How does a binder grip a patch of leucines and isoleucines when lysine, arginine and glutamate sit among them? Greasy side chains are best buried, while charged ones need water or a polar partner. That is the problem posed by this site on a dinitrogenase iron-molybdenum cofactor biosynthesis domain-containing protein from unclassified Bacteroidota.

Target: MSIIGITTTLNNIEKGYVDLSFGRCEYFLILNTEKTSFEFYENIYKKNKDNAGIDSIEFLKQKGVDMIITGNIGSKVMECIDRYKIRLIIAKENNLKLDNIIKKLKLN

Starting nanobody: EVQLVESGGGLVQTGDSLRLSCAASGSIDGMLAMAWFRQAPGKQRELVARVIGGDSTKYADFAKVRFTISRDTAKQTVYLQMSSLRPEDTAVYYCAVVDLYSPYWGQGTQVTVSS

A model of the two together, with the target as the first chain:
Amino acid sequence: MSIIGITTTLNNIEKGYVDLSFGRCEYFLILNTEKTSFEFYENIYKKNKDNAGIDSIEFLKQKGVDMIITGNIGSKVMECIDRYKIRLIIAKENNLKLDNIIKKLKLN
Amino acid sequence: EVQLVESGGGLVQTGDSLRLSCAASGSIDGMLAMAWFRQAPGKQRELVARVIGGDSTKYADFAKVRFTISRDTAKQTVYLQMSSLRPEDTAVYYCAVVDLYSPYWGQGTQVTVSS
Repeated sequence: MSIIGITTTLNNIEKGYVDLSFGRCEYFLILNTEKTSFEFYENIYKKNKDNAGIDSIEFLKQKGVDMIITGNIGSKVMECIDRYKIRLIIAKENNLKLDNIIKKLKLN
Repeated sequence: EVQLVESGGGLVQTGDSLRLSCAASGSIDGMLAMAWFRQAPGKQRELVARVIGGDSTKYADFAKVRFTISRDTAKQTVYLQMSSLRPEDTAVYYCAVVDLYSPYWGQGTQVTVSS
């Protein structure tokens, strides 16, 4: 089983994009690849003065995420990702639509 | 850009085993998914096995007992171990990997299983 976390601009599959800001993204999308289910969570850490990234990675870890699709990642968060054995996929462009990523995951 | 080269196909007899290999020209660590597909003459291409995310595997019903998908990130290679082969498994087998931007497909390797 694999649970994928995606940082997103909107809580909508059809209209949302990957948000390149890991700790200050608008939403987290959690995909369960075995159940083909998903759930959005508002990022409650995005306005924290400090540790937004660390709080975000701990949130995703608690949700069982083992792969993250995002953009910019700080060194402290990278250390957590390595320690937690989470696979990281870095988006370089802000035009990646969520529905396209879900389609790619199905290999259709 | 990643290029994929399949190998390991050939002519075998019913009951034989084969291991197909798919060598990648770059890193496969950052791929969303990796898969093997097959296409028999006159039929639509069908999924055989795939790995999604970290280690989530899925097999077609015909493959789930007899076939195993795996990867070796040190060698940048995806494998399909096939056992107890049957004439119905005769097909061109294709490797695919997917990153955020594009799917990549190999050229295919022929597997022919004689009775």

The structures and binding outcomes here all come from computation, and none is measured.

At the start, the nanobody's CDR1 loop lies against target I69, I89 and the helix bearing K104 and L105. CDR2 reaches target S2 and T33, while CDR3 covers target A91, L96 and L107. Each variant mutates the baseline, meaning the best nanobody so far.

Q: What does I52->L/Y101->R do?

A: The modelled interaction gets weaker. In CDR2, leucine meets target T33 and L105 just as isoleucine does. In CDR3, arginine trades tyrosine's hydrogen bond to the target K92 backbone for one to N95 and a salt bridge with E93, while binder R50 lets go of target K106. A new salt bridge is no guarantee of a net gain.

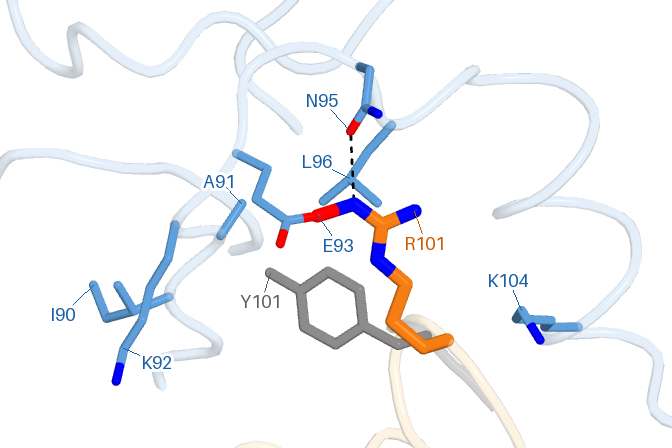
Y101->R near target K92, E93 and N95, with the old side chain gray, the new one orange and target residues blue. In every panel, a dashed line is a polar contact in that particular model; the discussion ignores those that don't recur across predictions.

Q: How about L32->I/Y101->T?

A: The prediction is about level, so the baseline stays. Position 32 in CDR1 loses target I69 but keeps I89, K104 and L105. Threonine only grazes target E93, L96 and K104, which suggests that the tyrosine's contacts are dispensable.

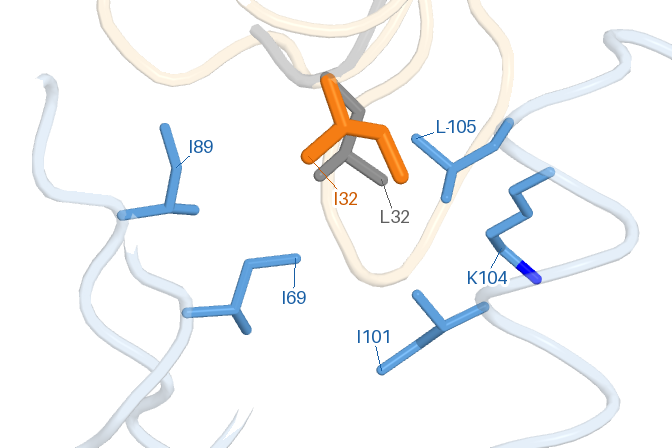
L32->I among target I69, I89 and L105.

Q: And L32->I/S56->G?

A: This pair comes out ahead in the prediction and becomes the baseline. Binder I32 rests on target I89 and L105. In CDR2, glycine gives up serine's hydrogen bonds to target T33 and E34. Lost contacts don't explain a gain; glycine may let the loop relax, but neither mutation is tested alone.

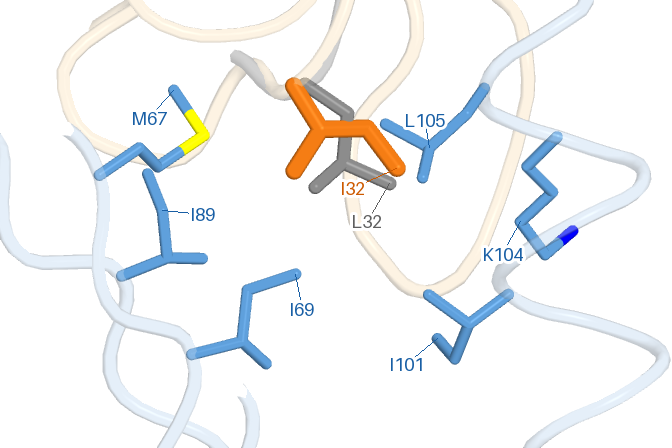
L32->I beside target M67, I69, I89 and L105.

Q: What happens with V98->E/L100->W?

A: The predicted effect is strongly negative, and the nanobody has no reliable placement. In the baseline's CDR3, V98 lies against target K104 and L107, and L100 nestles among target I69, I89, A91 and L96. Burying a charge, forcing in a large ring, or both could spoil that fit.

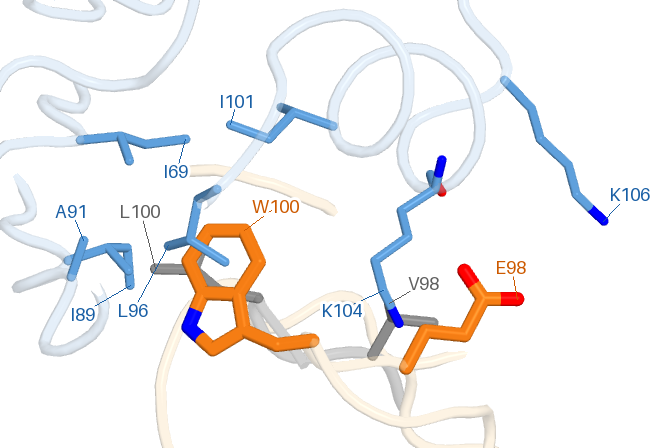
V98->E/L100->W with target I89, A91, L96 and K104.

Q: What does A33->M change?

A: Predicted binding holds steady, and the mutation is not kept. This CDR1 alanine touches target L107, whereas methionine merely brushes target K104, so its extra length finds little use here.

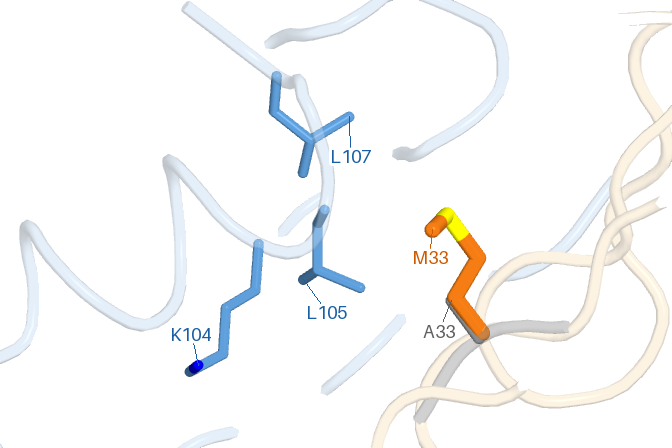
A33->M near target K104, L105 and L107.

Q: How does D29->E/K58->E fare?

A: It roughly ties in the prediction and is set aside. CDR1 position 29 goes from skimming target I89 to a backbone hydrogen bond with target R87, which binder G53 also picks up. CDR2 position 58 has no lasting contact with either charge, which may explain why the reversal is tolerated.

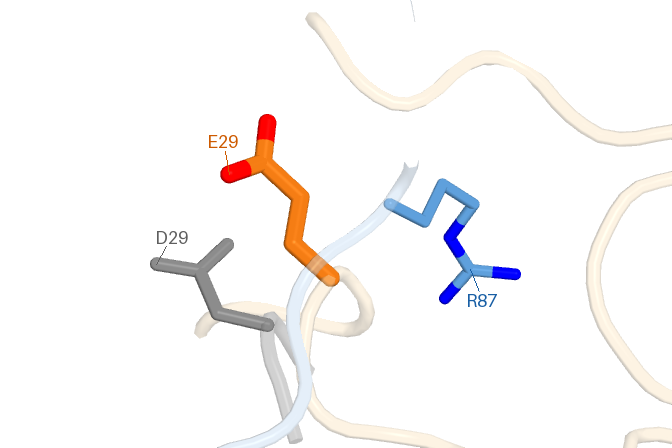
D29->E beside target R87.

Q: What about I32->F/M34->A?

A: These CDR1 mutations are predicted to diminish binding. Phenylalanine keeps target I89 and L105 and adds I4, I69, I101 and K104, while alanine drops a faint contact with target L107. However, binder A33 loses target L107 and binder I52 loses target L105. The ring may win its contacts at its neighbours' expense.

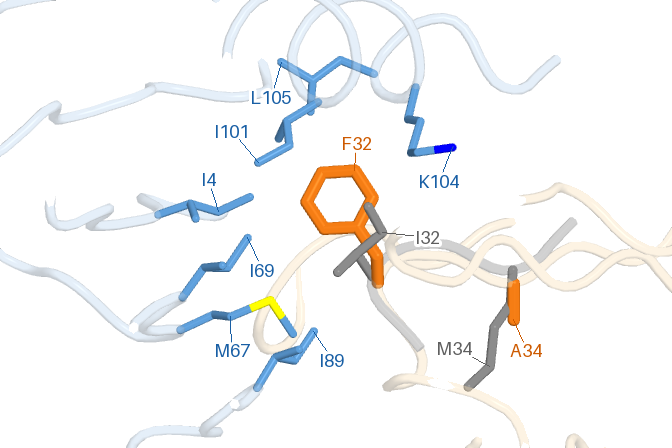
I32->F/M34->A with target I4, I69, I89 and L105.

Q: What follows from G53->V?

A: The modelled interaction gets much weaker, with no convincing bound arrangement. This CDR2 glycine sits just within reach of target S2, I4, M67 and R87. There may be no room for a side chain, or the loop may need a backbone shape that only glycine adopts easily.

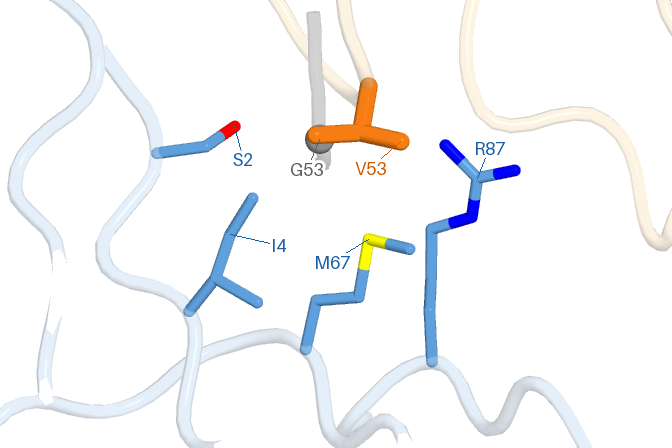
G53->V near target S2, I4, M67 and R87.

Q: Where does D55->N land?

A: The predicted effect is neutral, and aspartate stays. Either residue makes only glancing contact from CDR2 with target M1, S2 and D66, so this charge seems to matter little.

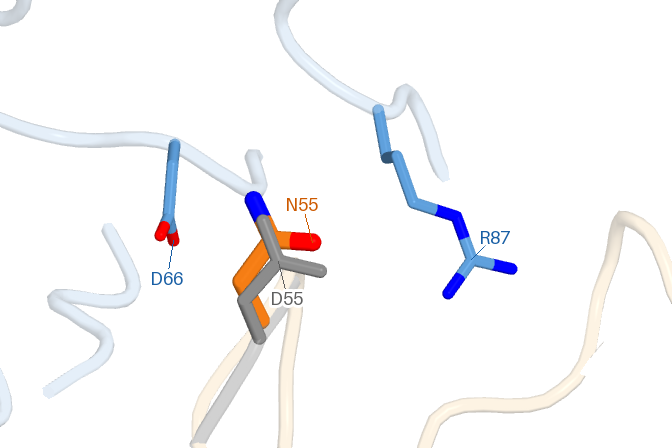
D55->N near target D66 and R87.

Q: How does A33->M/G53->W compare?

A: It comes out far behind in the prediction, with no trustworthy structure to read contacts from. Since A33->M alone is neutral, suspicion falls on tryptophan, which puts a bulky ring where glycine skirts target I4 and M67.

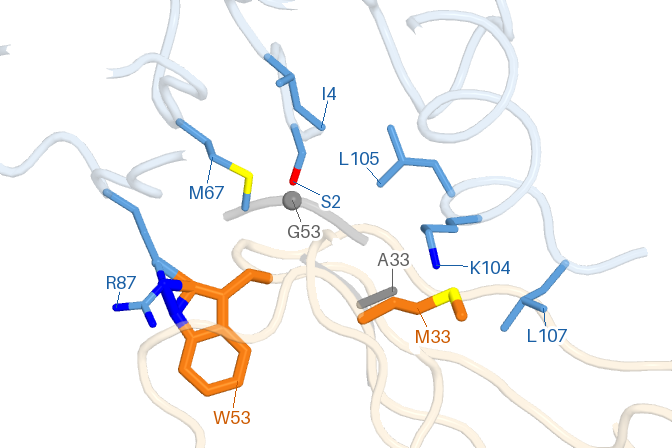
A33->M/G53->W with target I4, M67, R87 and L107.

Q: What does V98->I do?

A: It is predicted to diminish binding sharply. Isoleucine still meets target K104 and L107, and binder R50 gains a hydrogen bond to the target L105 backbone. Yet binder I32, A33 and G54 lose their holds on target I89, L107 and S2, respectively. One extra carbon in CDR3 apparently shifts how the other loops sit.

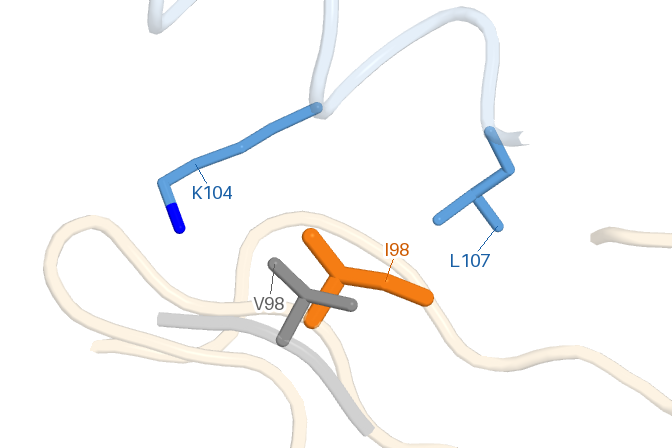
V98->I against target K104 and L107.

Q: And G53->V/L100->R?

A: The modelled interaction is far weaker, and no dependable complex emerges. G53->V does that alone, so arginine's share is unknown, although its charge seems ill suited to leucine's place among target I69, I89, A91 and L96.

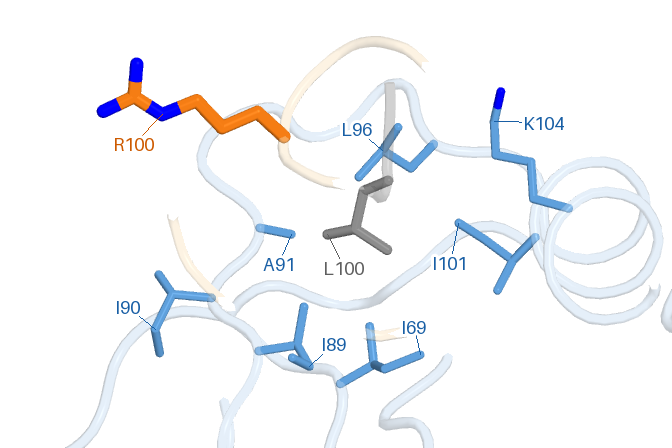
L100->R, overlaid on the baseline's pose, among target I69, I89, A91 and L96.

Q: What happens with G53->L?

A: The predicted effect is heavily negative, leaving the nanobody's position uncertain. Leucine might look a good match for nearby target I4 and M67, but it fares like valine and tryptophan. That points again to glycine's small size or backbone freedom.

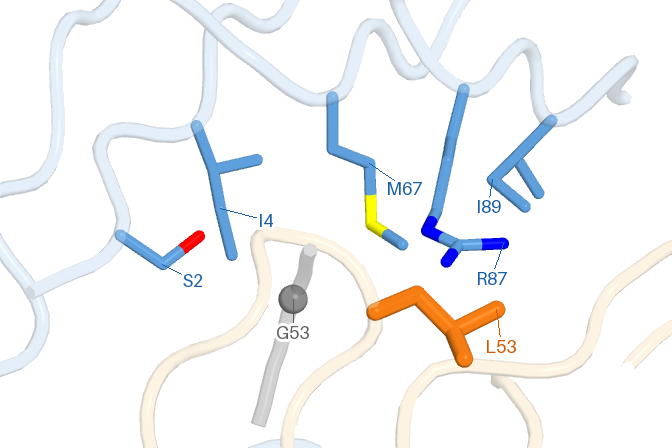
G53->L, overlaid on the baseline's pose, near target I4, M67 and R87.

Q: How about A33->M/S102->G?

A: The modelled interaction gets stronger, and both mutations join the baseline. Methionine now reaches target L105 as well as alanine's partner, L107. Binder I52 gains a backbone hydrogen bond to target S2, as does binder G54 to target D66 and R87. CDR3 position 102 only grazes target K104 before and after. Because A33->M alone is neutral, glycine probably matters, perhaps by letting the loops settle around methionine.

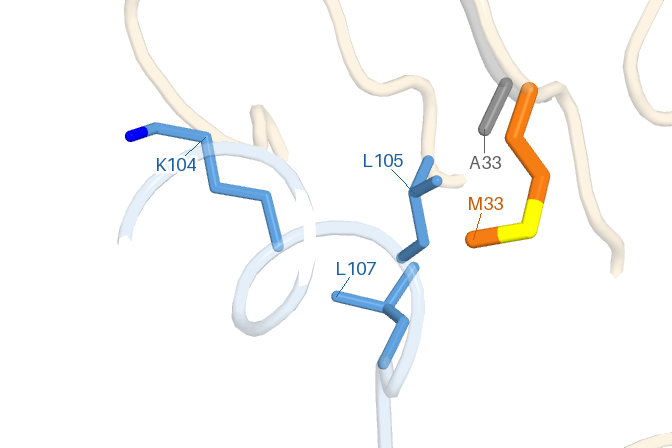
A33->M beside target K104, L105 and L107.

Q: What comes of V98->I/G102->Y?

A: This variant falls behind in the prediction. Position 98 keeps target K104 but loses L107, and tyrosine engages target K104 no more than glycine does. Binder D29 gains a salt bridge with target K92, but binder I32 slips off target I89, echoing V98->I alone.

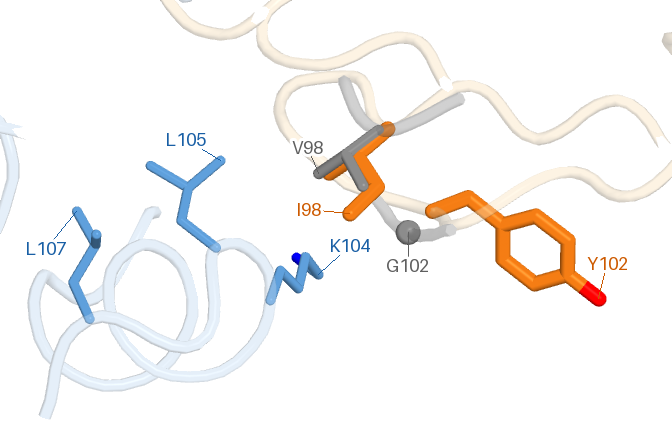
V98->I/G102->Y near target K104, L105 and L107.

Q: What does M34->A do by itself?

A: It is predicted to boost binding and is carried forward. Neither residue has a steady target contact, so the effect is presumably indirect, perhaps through the seating of CDR1. Binder Y101 gains a backbone hydrogen bond to target K104, while binder W105 leaves target L107. The earlier setback with I32->F/M34->A may therefore reflect the phenylalanine or the different baseline.

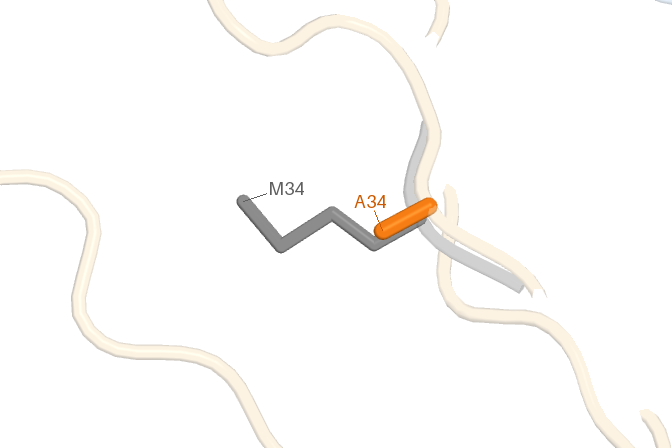
M34->A, with no target residue close enough to show.

Q: How does M33->L fare?

A: The modelled interaction is essentially unchanged, so methionine remains. Both side chains cover target L105 and L107, and they seem similarly suited to the spot, although binder P103 loses touch with target L107.

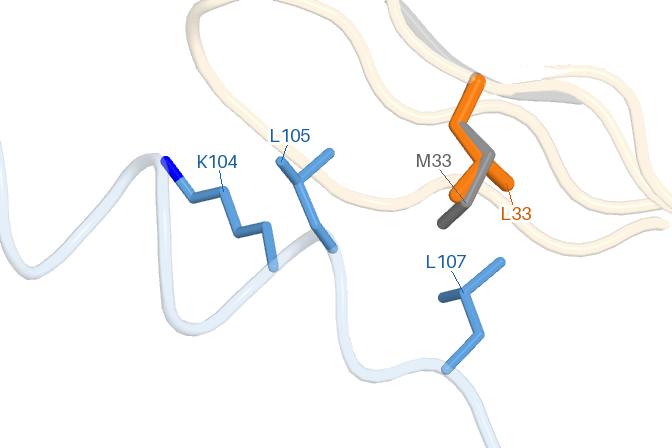
M33->L against target K104, L105 and L107.

Q: What about I52->W?

A: The predicted effect is negative. Tryptophan keeps target T33 and L105 and adds S2 and I4. But binder I32 and M33 both lose target L105, and binder G54 loses its hydrogen bond to target S2. The ring appears to crowd its neighbours out.

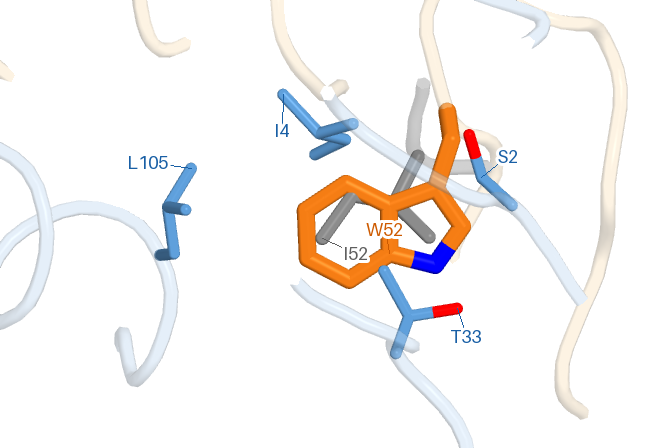
I52->W among target S2, I4, T33 and L105.

The best design carries L32->I/A33->M/M34->A/S56->G/S102->G. It comes out far ahead of the start in the prediction, with a confidently modelled interface.

Final nanobody: EVQLVESGGGLVQTGDSLRLSCAASGSIDGMIMAAWFRQAPGKQRELVARVIGGDGTKYADFAKVRFTISRDTAKQTVYLQMSSLRPEDTAVYYCAVVDLYGPYWGQGTQVTVSS

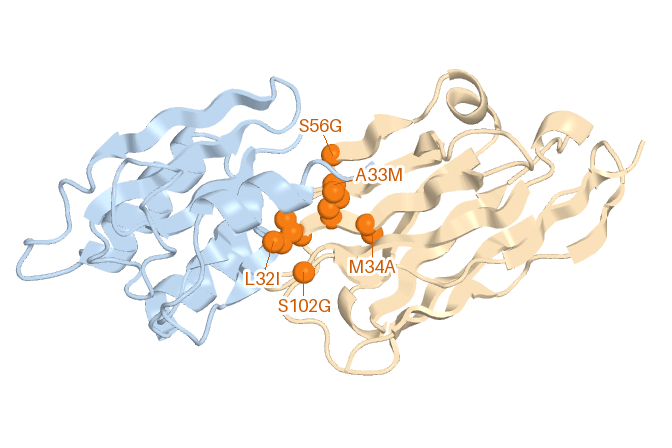
The final complex, with the target pale blue, the binder pale orange and side chains that differ from the start as orange spheres.

For this target, the predictions favor closely fitted aliphatic side chains. Binder I32, M33 and I52 converge on target L105, with leucine also acceptable at 33. Binder V98 covers target K104, L105 and L107, and binder L100 lies against target I89, A91 and L96. The framework adds F37 against target L107 and N108. Backbone hydrogen bonds supply much of the polar contact, from binder G54 to target S2 and D66, and from binder L100 and Y101 to target K104.

Around that core, the predictions favor small binder residues: glycine at 53 above all, alanine at 34 in the final setting, and possibly glycine at 56 and 102. Charge at 55 and 58 appears to matter little. The changes to avoid are a bulky side chain at 53, isoleucine at 98, tryptophan at 52 and, on evidence from paired mutations only, a ring at 32 and charge or extra bulk at 98 and 100. A larger residue that touches more of the target can still lower predicted binding when its neighbours lose their grip.